Improving a nanobody against a barnase inhibitor

Target, a barnase inhibitor from Betaproteobacteria: MKTVTLDGAAVKDEPSFHAECQRVFGFPTFYGGNMSAWVDCMGYLDEPDAGMSAVSVQLGEILVLEVKSADAFKSAAPSLWLAFLECVAFVNWRRVEAGARPILAVSAYA

Starting nanobody, numbered sequentially rather than by an antibody scheme: QVQLVESGGGLVQAGGSLRLSCAASGSIANADAVGWYRQAPGKQRELVAAIFKLSGIKYADSVKGRFTLSRDNAKNTVYLQMNSLKPEDTAVYYCNVHYARSYWGQGTQVTVSS

Computed backbone of the complex, before any changes:
């Protein structure tokens, strides 16, 4: 099990969310800064050779997305918080539909 | 399992063009991504161009404006048109199709001579 931490207090809007994620994950320079691009990058967390993230997990391992100061994130951008959780679920669903196992979990606290 | 066969590589002079093709043994219409990677000797494999289902076509900065990625879903085929080739484009080019995991071809050599 591998854990990365997003600073929820740094998230004020979509640009700051995607900047924080790009900082933490090291997304490529063509990263579009939207949830579609986010979902596409997350599909490669167990494939470090694809260059979509500097963070990787072993085959069959789950990445825990720890969100600290989650109340700040939720307060500043409630719709984005919900979209984030939906996209985490969607990444996992894509994998399950293709016969793979889920790859993401969220651990959120204030 | 998806099998991928690349073709169209070869030796070309700088400034020339090549068109790579990748034939898939199964449907690519619903893949999460389809595209091309390359690996030069002693270097890590790098993305050249891919069509991501959600975010669209993306190109490495080093090939933008020179390479064009396309696909024909009816033929389960992915194409890479490579124009204005440079010696630094010399590499083995690999077709990639992603369905929760990557499927790779065996690669086709592209050599660009100065």
């Amino acid at each position: 099990m591998k854990t990365v931490t997003l600073d929820g207090a740094a998230v004020k809007d979509e640009p700051s969310f995607h900047a924080e994620c790009q900082r933490v994950f090291g997304f490529p320079t063509f990263y579009g800064g939207n949830m579609s691009a986010w979902v596409d990058c997350m599909g490669y967390l167990d494939e470090p050779d694809a260059g979509m993230s500097a963070v990787s997990v072993q085959l069959g391992e789950i990445l825990v997305l720890e969100v600290k100061s989650a109340d700040a994130f939720k307060s500043a951008a409630p719709s984005l918080w919900l979209a984030f959780l939906e996209c985490v679920a969607f990444v996992n669903w894509r994998r399950v539909e293709a016969g793979a196992r889920p790859i993401l979990a969220v651990s959120a606290y204030a | 399992q998806v099998q991928l066969v690349e073709s169209g590589g070869g030796l070309v002079q700088a400034g020339g063009s090549l068109r790579l093709s990748c034939a898939a043994s199964g449907s690519i219409a619903n893949a999460d991504a389809v595209g091309w990677y390359r690996q030069a000797p002693g270097k890590q494999r790098e993305l050249v161009a891919a069509i991501f289902k959600l975010s669209g076509i993306k190109y490495a900065d080093s090939v933008k404006g020179r390479f064009t990625l396309s696909r024909d879903n009816a033929k389960n085929t992915v194409y890479l048109q490579m124009n204005s080739l440079k010696p630094e484009d010399t590499a083995v080019y690999y077709c990639n199709v992603h369905y929760a995991r990557s499927y790779w071809g065996q690669g086709t050599q592209v050599t660009v001579s100065s």

All structures and binding effects here are computed predictions that only experiments could confirm.

1. K53L/Y59F ranks about level with the starting design, which remains the current lead. In CDR2, Lys53 grazes target Arg94, and leucine grazes both that residue and Asp40. Either ring at position 59 only brushes target Phe30. Binder Asn30 gains a backbone hydrogen bond to Arg94, perhaps offsetting packing lost at binder Asp32, Leu54 and Ser55.

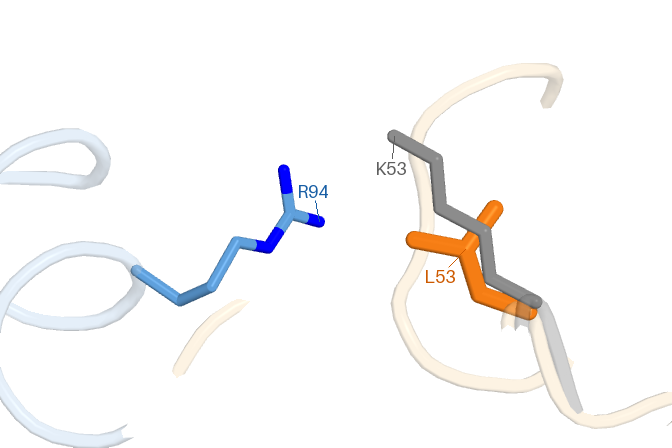
K53L beside target Arg94, with the old side chain gray, the new one orange and target residues blue. Dashes in these pictures mark polar contacts in a single prediction; the text follows the consensus of the predictions, so the two can differ.

2. H98L ranks better and becomes the current lead. In CDR3, His98 rests against target Tyr44 and hydrogen-bonds to Glu47 and the Gly43 backbone. Leucine gives up both bonds but keeps the tyrosine contact. Elsewhere, binder Ser102 gains packing against Glu47, and binder Asp61 loses a hydrogen bond to target Thr29. A nonpolar side chain may suit this spot because burying a polar group can cost more than its hydrogen bonds repay.

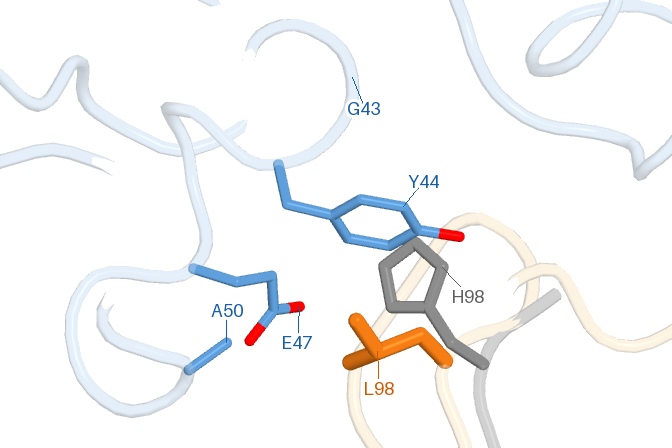
H98L among target Gly43, Tyr44, Glu47 and Ala50.

3. F52R ranks far lower than the current lead. Phe52 in CDR2 lies against target Asp40 and Met52, whereas the arginine variant cannot be placed reliably. Although arginine could in principle pair with Asp40, the site seems to prefer a flat, nonpolar phenyl ring.

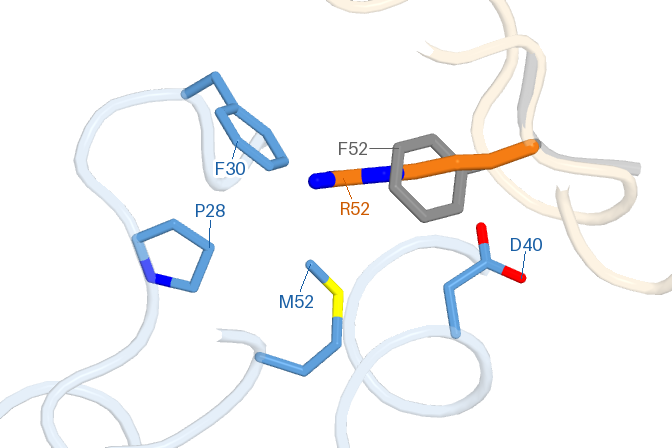
F52R laid onto the earlier pose, near target Phe30, Asp40 and Met52.

4. F52A/L98T is predicted to bind much more weakly, and no dependable complex emerges. Alanine removes the ring that meets target Asp40 and Met52, while threonine offers target Tyr44 a shorter, more polar partner. Either change could be responsible.

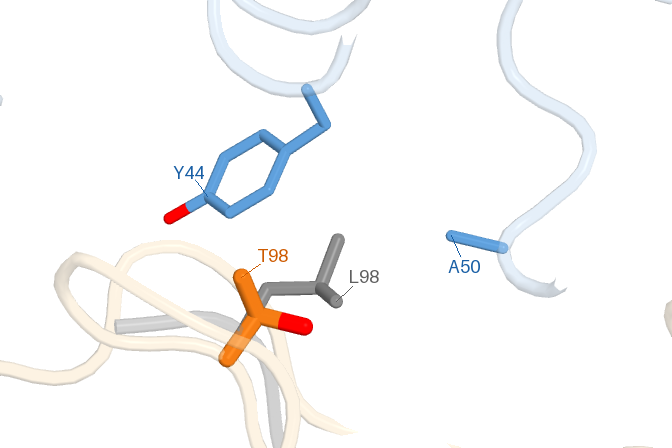
L98T laid onto the earlier pose, near target Tyr44 and Ala50.

5. L98T/Y99D ranks far worse. In the current lead, Leu98 contacts target Tyr44, and Tyr99 leans on Ala98 in a target helix. The variant's binding geometry is uncertain, but stripping nonpolar surface from adjacent CDR3 positions plausibly undermines both contacts.

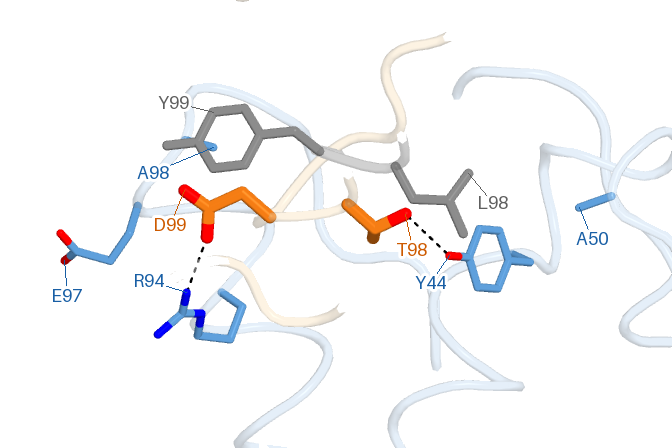
L98T/Y99D with target Tyr44, Glu97 and Ala98.

6. With A100R/R101K, the design ranks much lower. Arginine at binder position 100 touches target Ala98, as alanine does, and neither residue at 101 holds a steady contact. The contacts do not explain the drop.

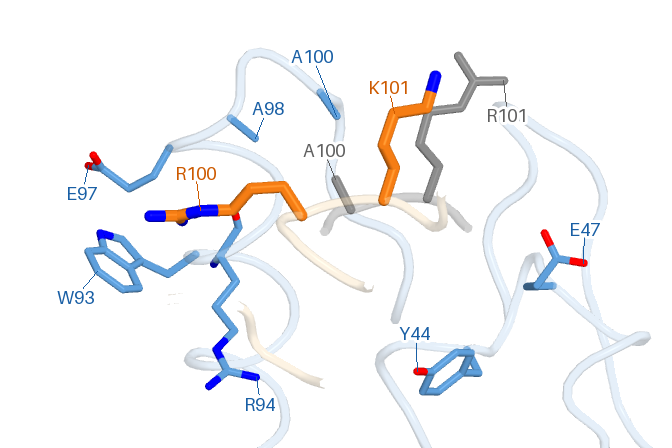
A100R/R101K near target Tyr44, Arg94, Glu97 and Ala98.

7. L54V is predicted to bind far more weakly. Leu54 in CDR2 nestles against Ser36 and Val39 on a target helix, and the valine variant has no reliable placement. Valine is also nonpolar but one carbon shorter and branched nearer the backbone, so reach and shape probably matter.

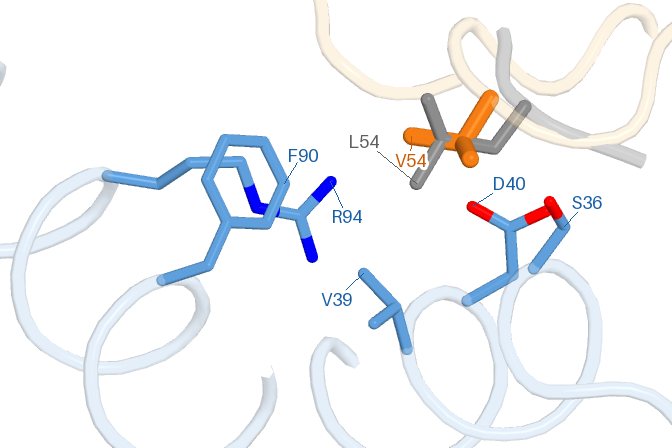
L54V beside target Ser36, Val39 and Phe90.

8. Y99I ranks far below the current lead. Tyrosine's packing against target Ala98 dwindles to a glancing touch, and a new contact between binder Ser102 and target Tyr44 does not make up for it. In this version of the loop, the ring's reach appears useful.

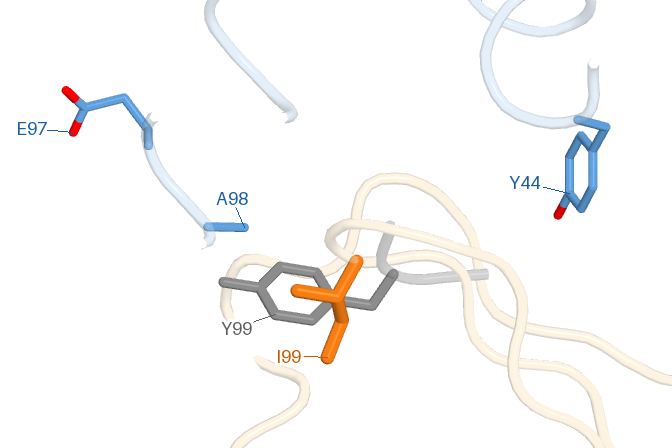
Y99I with target Tyr44, Glu97 and Ala98.

9. Y99A also ranks far worse. Alanine's methyl group makes no lasting contact with the target, supporting the inference that the current lead relies on Tyr99 reaching target Ala98.

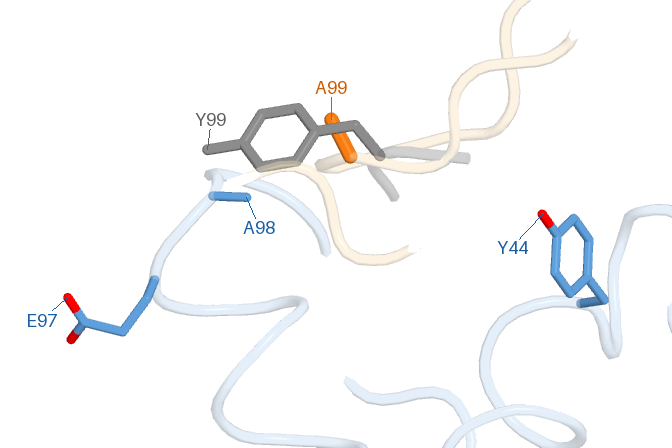
Y99A with target Tyr44, Glu97 and Ala98.

10. A100G is predicted to bind more tightly and joins H98L in the current lead. Alanine's contact with target Ala98 gives way to a backbone hydrogen bond with target Arg95. Glycine has no side chain and permits unusual backbone angles, which may let CDR3 settle where that bond can form.

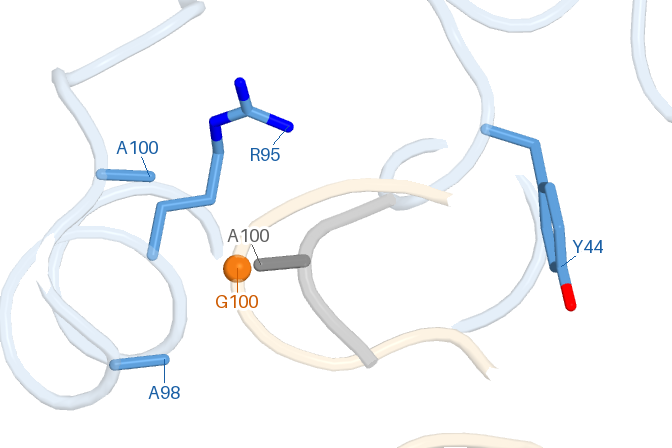
A100G near target Tyr44, Arg95 and Ala98.

11. D32N/Y99I leaves the ranking essentially unchanged and is not kept. In CDR1, asparagine still rests against target Arg94 but loses aspartate's salt bridge, and isoleucine again only skims target Ala98. Y99I alone is costly in trial 8, so either D32N compensates or the Gly100 loop depends less on tyrosine.

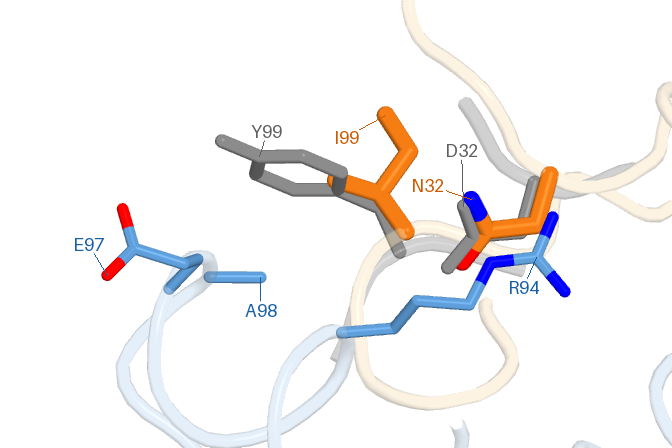
D32N/Y99I beside target Arg94, Glu97 and Ala98.

12. L98D/Y99D ranks much worse and yields no trustworthy complex. It removes the leucine that covers target Gly43 and Tyr44 and the tyrosine that meets target Ala98. The two new carboxylates would be costly to bury and might be repelled by target Glu47 and Glu97.

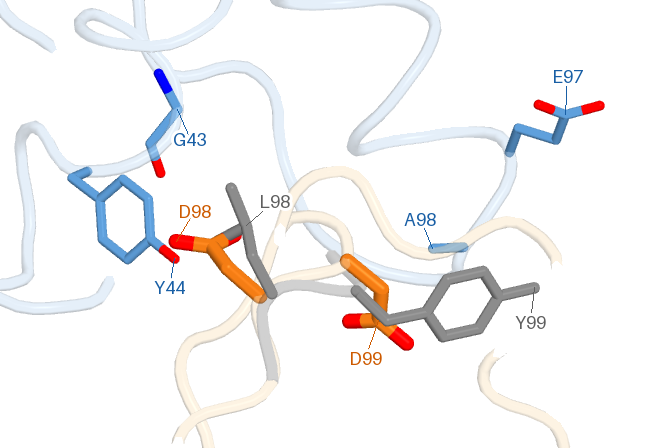
L98D/Y99D laid onto the earlier pose, with target Gly43, Tyr44, Glu97 and Ala98.

13. For A33L, predicted binding is far weaker. Ala33 in CDR1 sits against target Tyr44, and the leucine variant cannot be positioned with confidence. The space likely fits a methyl group and little more.

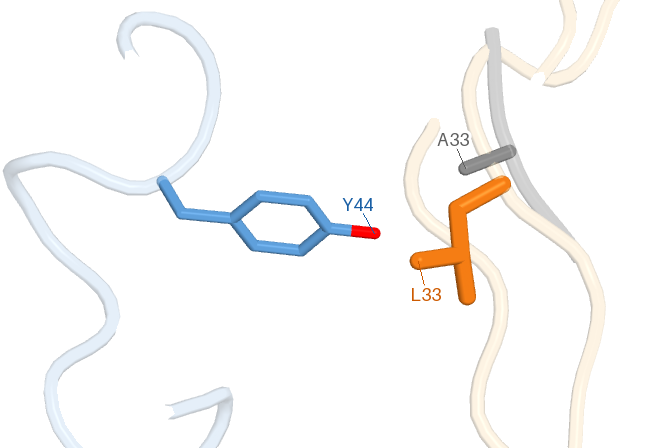
A33L next to target Tyr44.

14. L98Y ranks far lower. Tyrosine keeps leucine's packing against target Gly43 and Tyr44 and adds hydrogen bonds to target Arg95 and the Gly43 backbone, while binder Phe52 gains contact with Tyr44. These gains do not explain the result. As with histidine, a polar ring may carry a burial or crowding cost that outweighs its bonds.

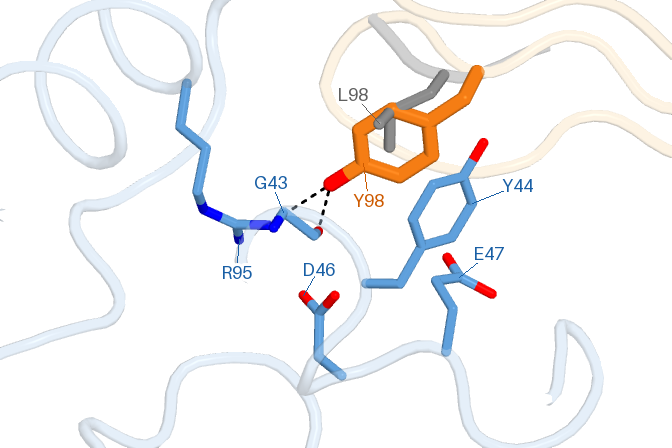
L98Y among target Gly43, Tyr44, Glu47 and Arg95.

15. F52W/S102D ranks much worse, with no well-defined binding arrangement. Tryptophan may be too bulky where Phe52 meets target Asp40 and Met52. Aspartate may be repelled by target Glu47, which Ser102 touches along with Tyr44. The two effects cannot be separated here.

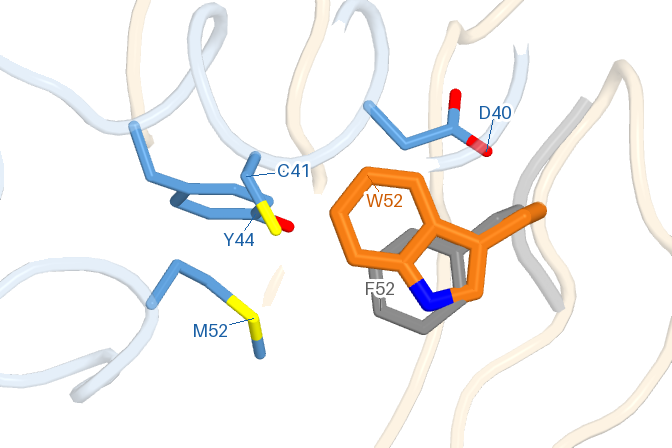
F52W laid onto the earlier pose, near target Asp40, Tyr44 and Met52.

16. D32N/K53E ranks higher and is carried forward. Asn32 keeps its packing against target Arg94 but gives up the salt bridge. Glu53, replacing a lysine that only brushes target Asp40, now forms that bridge, and binder Leu54 also gains contact with Arg94. The negative charge may be better placed in CDR2 than in CDR1, though neither change is tested alone.

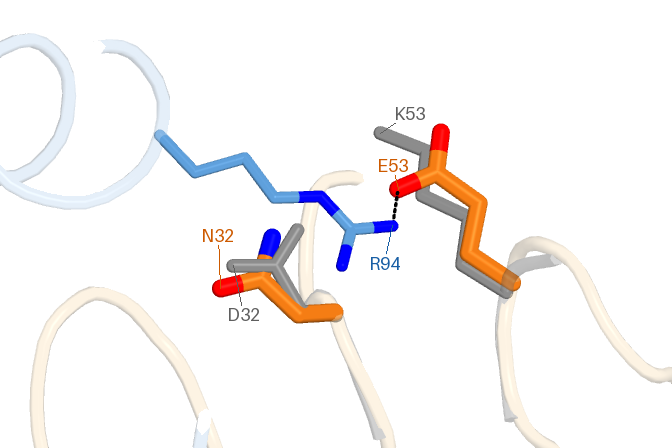
D32N/K53E around target Arg94.

The best design overall carries D32N/K53E/H98L/A100G, ranks far better than the start and has a confidently predicted interface.

Its sequence is: QVQLVESGGGLVQAGGSLRLSCAASGSIANANAVGWYRQAPGKQRELVAAIFELSGIKYADSVKGRFTLSRDNAKNTVYLQMNSLKPEDTAVYYCNVLYGRSYWGQGTQVTVSS

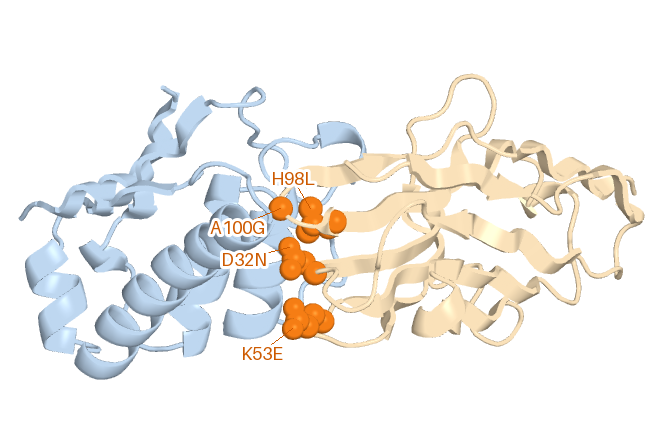
The final complex, with the target pale blue, the binder pale orange and the side chains changed by D32N/K53E/H98L/A100G as orange spheres.

The predictions favor closely fitted nonpolar side chains along the target helix running through Ser36 to Tyr44. Binder Leu54 meets target Ser36 and Val39, and binder Phe52 meets target Asp40 and the loop residue Met52. Binder Ala33 and Leu98 both rest against target Tyr44. Hydrogen bonds complete this patch, from binder Ser55 to target Asp40, Asn96 to target Tyr44, and Ser102 and Trp104 to target Glu47.

On the target helix bearing Arg94, they favor binder Glu53 as its salt-bridge partner, together with a neutral Asn32. Glycine at binder position 100 allows a backbone bond to target Arg95. Tyrosine at 99 is the safest partner for target Ala98, although isoleucine is tolerated alongside Asn32 and Gly100.

The predictions argue against binder changes that put bulk at 33, arginine at 52, a shorter side chain at 54, a polar ring at 98 or alanine at 99. Acidic residues at 98, 99 and 102 and arginine at 100 also look unfavorable, though they appear only in paired changes. Around target Tyr44, a well-sized nonpolar side chain is expected to do more for binding than extra hydrogen bonds.